# Fitting a nanobody to a nitrous oxide reductase

The starting design is a 116-residue nanobody set against a nitrous oxide reductase from Chitinophagaceae, possibly just one domain of it. All structures and binding outcomes here are computed rather than measured.

Target: MRYIALLIAAIYLMGCKSEFEPITYGKDPCEHCKMTIVDKRFACELLTEKGKPYKFDDLGCLLQWLKQNSNAGKNARLFIANYAAPDDKFLDAYQAKYIHSETLHTPMNGNYAAFESNAAAQDVAAQLQSNILTWNDLK

Starting design: EVQLVESGGGQVETGGSLRLSCQASGSTDSILLMAWFRQRPGKEREFVATILSRSSETTYGSSVKGRFTISRDNAKSTVYLQMNSLKPEDTAVYYCYARGPRGDSWGQGTQVTVSS

Computed backbone of the complex, before any changes:
Amino acid sequence: MRYIALLIAAIYLMGCKSEFEPITYGKDPCEHCKMTIVDKRFACELLTEKGKPYKFDDLGCLLQWLKQNSNAGKNARLFIANYAAPDDKFLDAYQAKYIHSETLHTPMNGNYAAFESNAAAQDVAAQLQSNILTWNDLK
Amino acid sequence: EVQLVESGGGQVETGGSLRLSCQASGSTDSILLMAWFRQRPGKEREFVATILSRSSETTYGSSVKGRFTISRDNAKSTVYLQMNSLKPEDTAVYYCYARGPRGDSWGQGTQVTVSS
Repeated sequence: MRYIALLIAAIYLMGCKSEFEPITYGKDPCEHCKMTIVDKRFACELLTEKGKPYKFDDLGCLLQWLKQNSNAGKNARLFIANYAAPDDKFLDAYQAKYIHSETLHTPMNGNYAAFESNAAAQDVAAQLQSNILTWNDLK
Repeated sequence: EVQLVESGGGQVETGGSLRLSCQASGSTDSILLMAWFRQRPGKEREFVATILSRSSETTYGSSVKGRFTISRDNAKSTVYLQMNSLKPEDTAVYYCYARGPRGDSWGQGTQVTVSS
């Protein structure tokens, strides 16, 4: 009985990888700019291949951090807030659609917003007179 | 500047329905999306539903999908939240929300209480 409980606990700990570490708004700092993350509309998170989380207040900060930390970004999982539903689950940044507009006034002036679908992005892009971008367009 | 006024809250039995309304006024032409949020007792404010201003595309939180429907009238100054199959855990203050390029606006909230 005790050996089974210890084995289950060990397996649980060894097999438990962080999929996404929730951001504590008002407390967690951006890894790049060091400012406290307060705006839920534009937050992002990078999980390294080994599962270490890095949090950002702005996609611009994430992109600059990746340029400076290319090894940590290799095979990383990237998550970004859904502009249309900021308190919902974060989007897979590789699959998301993006707009870039100065009118968004993001915390560090990266001025990107992410959307789950092309249709959602088209709606806001039309209103902001902006183009729809993919992850590969952000390089 | 946008002002938001919610109505339609109240008390209802488990399994019942309510329809919330939110009237927007002011600079409504600049609204990019409108949404409903709620704050359950002892919890953080959470996302319920969004509707985009031009396409009327909708998104729902997982706990309400299939039971709640967000919609708007033809004038697009009023949004509704039709809440069906209500459960005690849907008891919350419901807030109307509008997002524009220069910032967000919140209503004052309307109480929904679902009794068992």

Numbering runs sequentially along each chain, not by an antibody scheme. Binder Leu32 and Leu33 in CDR1, Phe37 and Phe47 in the framework, and Thr50 in CDR2 cover the target loop from Tyr83 to Asp88. More of CDR2 lies along the target helix spanning Ala119 to Leu128, while CDR3 reaches target Arg41, Tyr83, Thr103 and Leu128. Substitutions are made in the binder, each time in the current lead, which at first is the starting design.

## CDR2 near target Ala119

Problem: What does E57I, in CDR2, do to the starting design?

Solution: Computed binding goes up, and this design becomes the current lead. Glu57 hydrogen-bonds to target Ser117 and the Ala120 backbone and touches Ala119. Ile57 keeps only the Ala119 contact, so nonpolar packing seems to suit this alanine-rich spot better than a charged group.

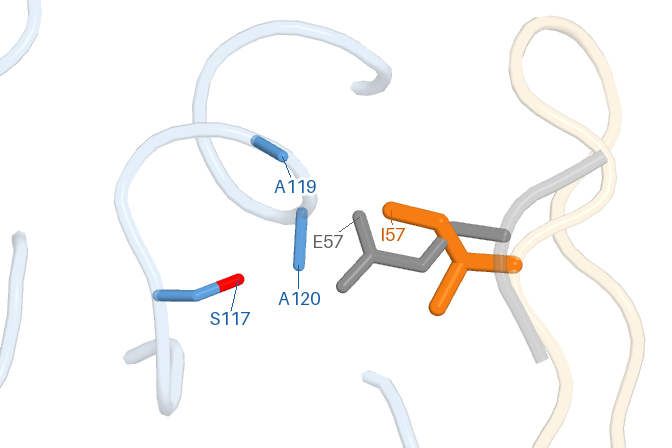
E57I beside target Ser117, Ala119 and Ala120, with the old side chain gray, the new one orange and target residues blue. Each close-up shows one of several predicted models, with close polar atoms joined by dashes; the discussion ignores those that don't recur across predictions.

Problem: What follows from I57W at the same position?

Solution: The design is predicted to bind more tightly and takes over as the current lead. Trp57 extends isoleucine's contact with target Ala119 to Ala84, Glu116 and Ala120, its broad ring plausibly bridging loop and helix. Binder Thr50 regains its starting hydrogen bond to the target Ala84 backbone, though binder Ser55 loses one to target Asp123.

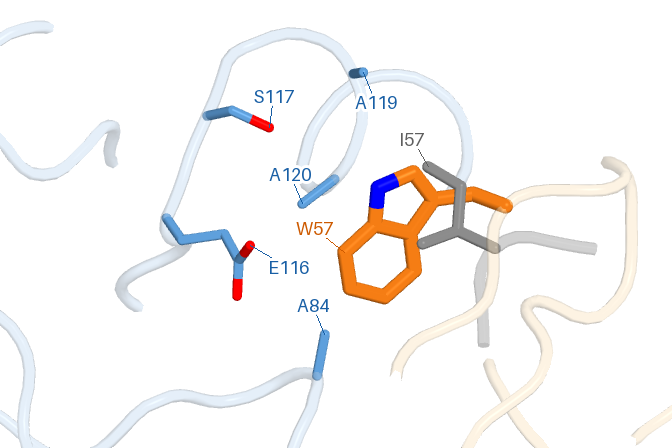
I57W with target Ala84, Glu116, Ala119 and Ala120.

## Around target Arg41 and Asp123

Problem: How does D104I, in CDR3, fare?

Solution: It comes out far behind in the prediction. Binder Asp104 forms a salt bridge with target Arg41 in the starting design but only grazes it in the current lead. With isoleucine, no reliable pose emerges, a larger effect than that faint contact explains.

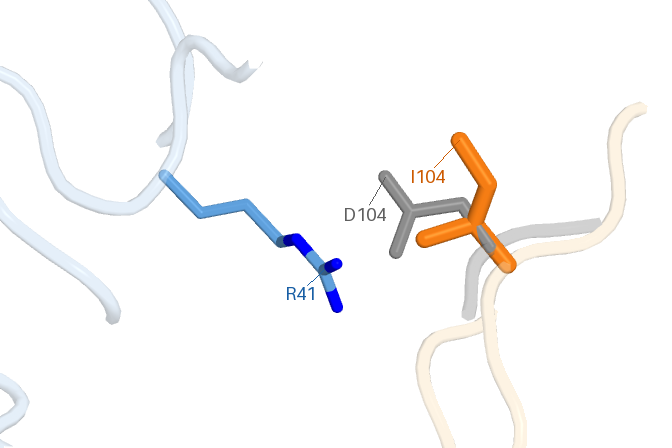
D104I near target Arg41, overlaid on the earlier pose.

Problem: What does L52R+P101L do across CDR2 and CDR3?

Solution: Computed binding falls sharply. Binder Leu52 normally rests on target Asp123, and Pro101 on target Thr103 and Leu128, but this design has no dependable placement. Arginine may be too long, or the loop may need proline's rigidity; the two effects cannot be separated.

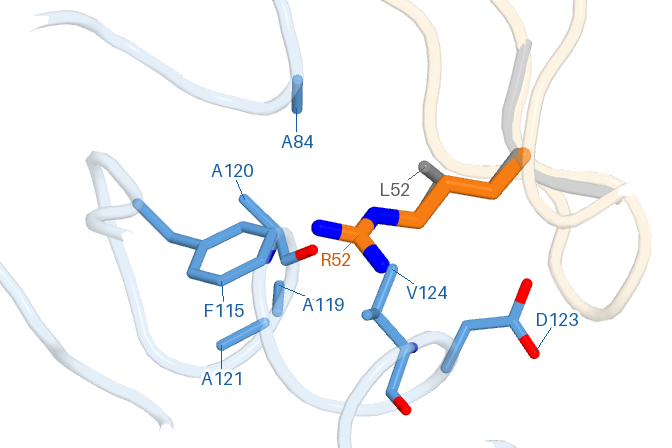
L52R near target Ala120, Asp123 and Val124, overlaid on the earlier pose.

Problem: What is the effect of S55Q, in CDR2?

Solution: This is a much poorer predicted binder. Ser55 sits against target Asp123, and with glutamine the binding position becomes uncertain. There may be little room for a longer side chain beside the helix.

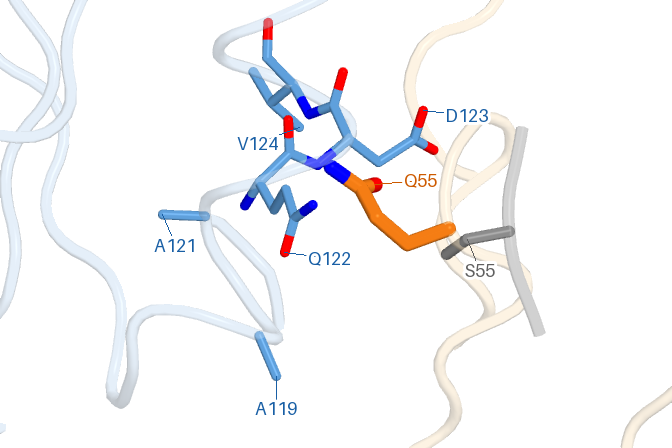
S55Q near target Gln122 and Asp123, overlaid on the earlier pose.

Problem: And S55K at that position?

Solution: The design is predicted to bind far more weakly. Lysine could in principle pair with target Asp123, yet Lys55 only hydrogen-bonds to it through the binder backbone, and serine's packing is gone. Both results suggest that small size matters here.

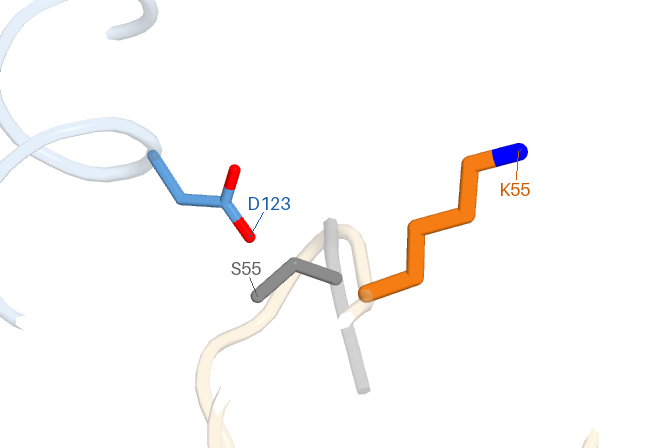
S55K beside target Asp123.

Problem: How does R99V, in CDR3, compare with the current lead?

Solution: It comes out behind in the prediction. Binder Arg99 lies near the like charge of target Arg41, but it packs against Arg41, Tyr83 and Pro86 and hydrogen-bonds to the Tyr83 backbone. Val99 touches only Tyr83, and binder Pro101 slips off target Leu128. These losses apparently outweigh any relief from repulsion.

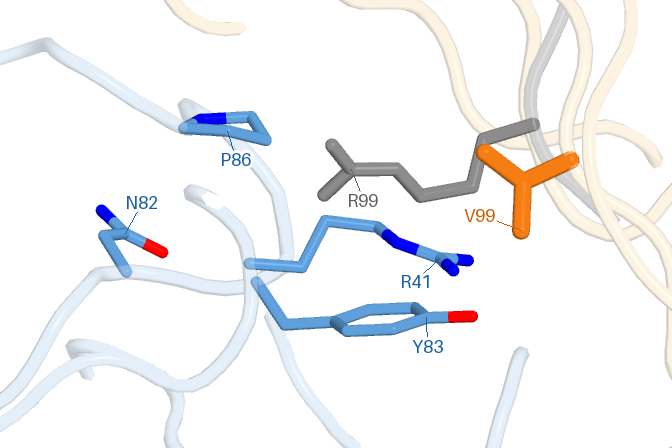
R99V with target Arg41, Tyr83 and Pro86.

Problem: What does R54W, in CDR2, bring?

Solution: Computed binding drops steeply. Binder Arg54 lies across target Asp123 and Gln127, hydrogen-bonding to the first through its backbone and also to the second. Tryptophan yields no trustworthy pose, perhaps because a rigid ring fits this polar helix face poorly.

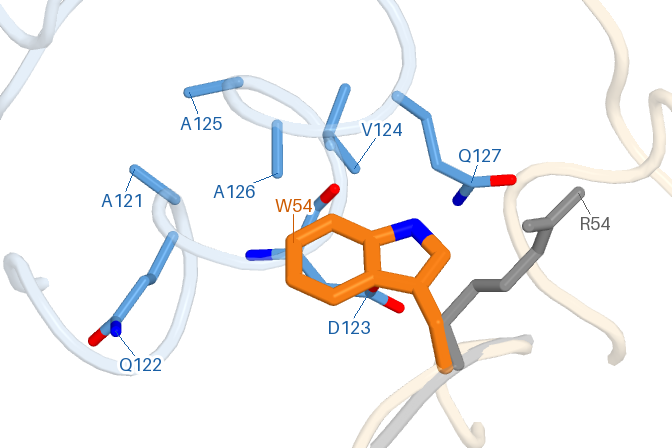
R54W near target Asp123 and Gln127, overlaid on the earlier pose.

## The target's Tyr83 loop and the neighboring helix

Problem: How does L33I+R99I, in CDR1 and CDR3, turn out?

Solution: It is a poorer predicted binder. Ile33 keeps leucine's contacts with target Tyr83 and Ala84 and adds Val124. Ile99 retains only Tyr83 packing, and binder Phe47 leaves target Pro86. The unreplaced hydrogen bond to the Tyr83 backbone may contribute, though neither substitution is tested alone.

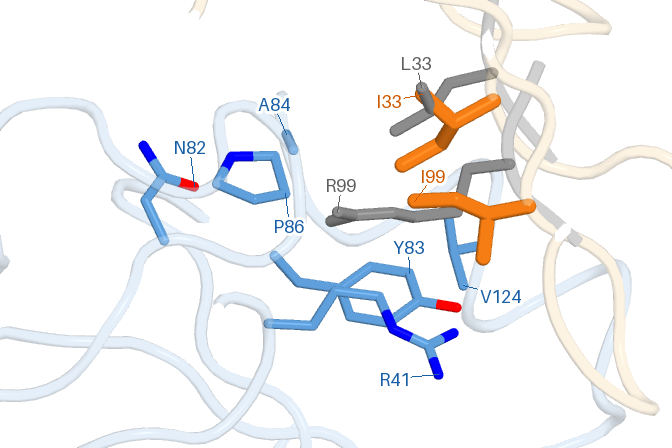
L33I+R99I with target Arg41, Tyr83, Ala84 and Val124.

Problem: What comes of L52W+D104E, in CDR2 and CDR3?

Solution: The prediction puts it far behind. Binder Leu52 touches target Asp123 and binder Asp104 skims target Arg41, but with both enlarged no convincing complex forms. Crowding at position 52 would fit the L52R+P101L result, although glutamate could also be responsible despite preserving the charge.

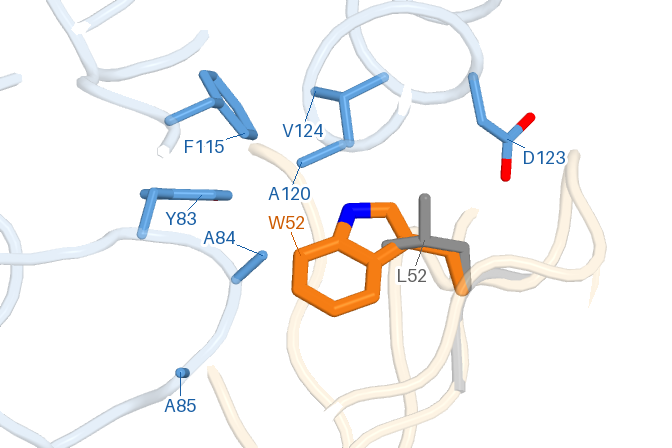
L52W near target Ala84, Ala120 and Asp123, overlaid on the earlier pose.

Problem: What does L33A do in CDR1?

Solution: Predicted binding is much weaker. Leu33 covers target Tyr83 and Ala84, and alanine leaves the design without a reliable pose. A methyl group is probably too small to fill this central space.

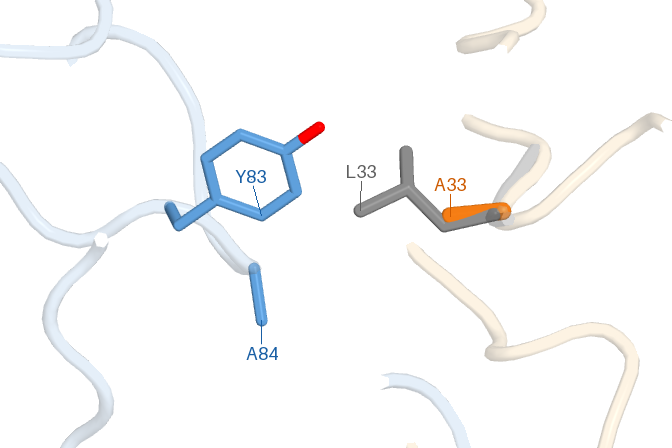
L33A near target Tyr83 and Ala84, overlaid on the earlier pose.

Problem: Where does R99F leave CDR3's design?

Solution: Computed binding goes down a long way, and the placement is uncertain. Phenylalanine cannot make arginine's side-chain hydrogen bonds, and its stiff ring may fit badly among target Arg41, Tyr83 and Pro86, where Arg99 packs.

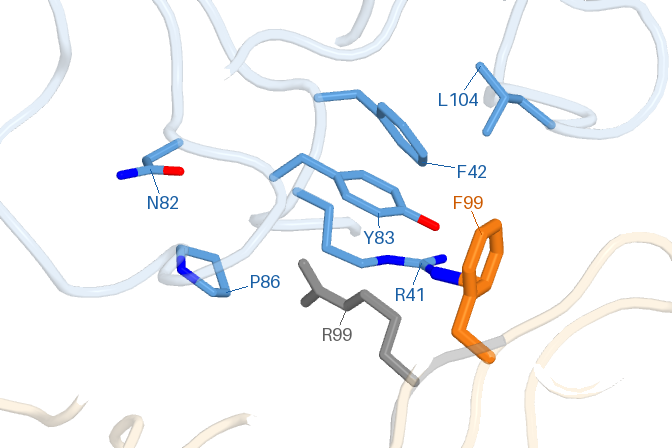
R99F with target Arg41, Tyr83 and Pro86.

Problem: How does T50Y, in CDR2, perform?

Solution: It is a far poorer predicted binder. Thr50 nestles against target Ala84 and hydrogen-bonds to its backbone. Tyrosine gives no credible pose; its hydroxyl sits much farther out, and the ring likely crowds the target loop.

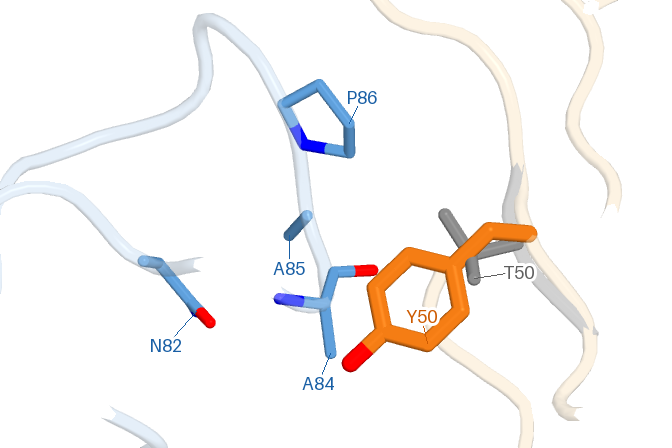
T50Y near target Ala84, Ala85 and Pro86, overlaid on the earlier pose.

Problem: How does L33Y+R99V, in CDR1 and CDR3, turn out?

Solution: It comes out ahead in the prediction and becomes the current lead. Tyr33 keeps leucine's packing on target Tyr83 and Ala84 and adds a hydrogen bond to the Tyr83 backbone. Val99 gives up arginine's bond there and its Pro86 contact, but touches target Arg41 and Tyr83. Binder Phe47 also loses target Pro86, and binder Leu52 and Ser53 lose target Asp123.

Since R99V alone falls behind, Tyr33 makes the difference in this pairing. It probably takes over the backbone bond while valine removes the repulsion from target Arg41. Tyr33 alongside Arg99 is untested.

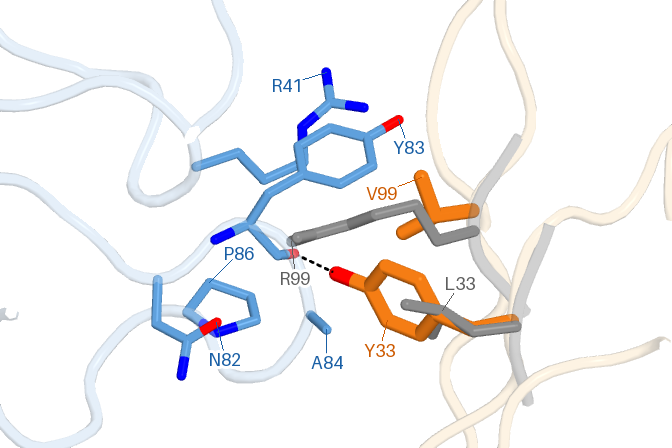
L33Y+R99V with target Arg41, Tyr83, Ala84 and Pro86.

Problem: What is the effect of W57S, in CDR2?

Solution: The design is predicted to bind much more weakly. Trp57 spans target Ala84, Glu116, Ala119 and Ala120, whereas Ser57 holds no lasting contact. Binder Leu52 and Ser55 gain contacts with target Asp123, but binder Arg54 loses its hydrogen bond to target Gln127. The loss of nonpolar coverage is the likely cause.

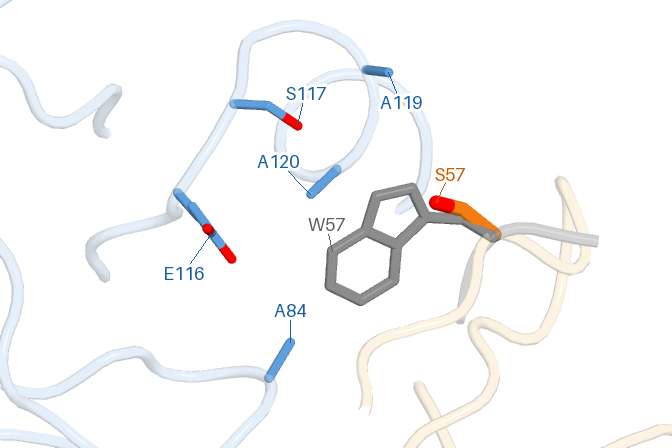
W57S with target Ala84, Glu116, Ala119 and Ala120.

## What the predictions favor

The best design overall carries L33Y+E57W+R99V. Its computed binding is far above that of the starting design, and its interface is confidently modelled.

Final design: EVQLVESGGGQVETGGSLRLSCQASGSTDSILYMAWFRQRPGKEREFVATILSRSSWTTYGSSVKGRFTISRDNAKSTVYLQMNSLKPEDTAVYYCYAVGPRGDSWGQGTQVTVSS

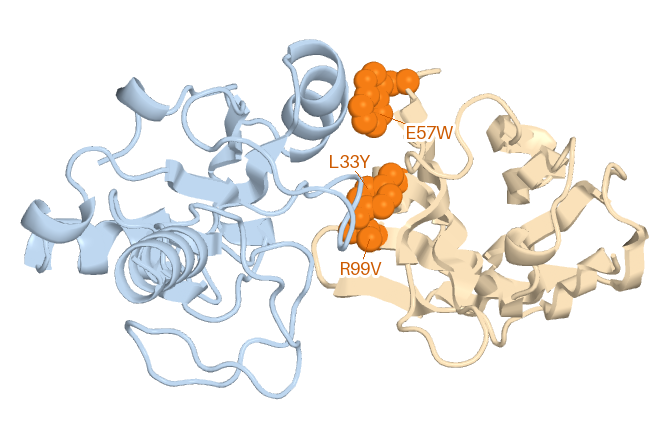
The final complex, with the target pale blue, the binder pale orange and side chains that differ from the start as orange spheres.

The predictions favor a large aromatic side chain at binder position 57, covering the target's alanine patch. They also favor a hydrogen bond to the target Tyr83 backbone, best supplied here by binder Tyr33 with compact Val99 next to target Arg41. Binder Leu32, Phe37, Phe47 and Pro101 provide the surrounding nonpolar packing, though none is varied alone.

On the polar side, the predictions favor keeping small Thr50 at the target Ala84 backbone, small Ser55 at target Asp123 and flexible Arg54 at target Gln127. Binder Leu52 and Asp104 are best retained too, despite lacking steady contacts in the final model. They disfavor shrinking positions 33 or 57, enlarging 50 or 55, placing rings at 54 or 99, and removing Arg99 without another partner for the target Tyr83 backbone.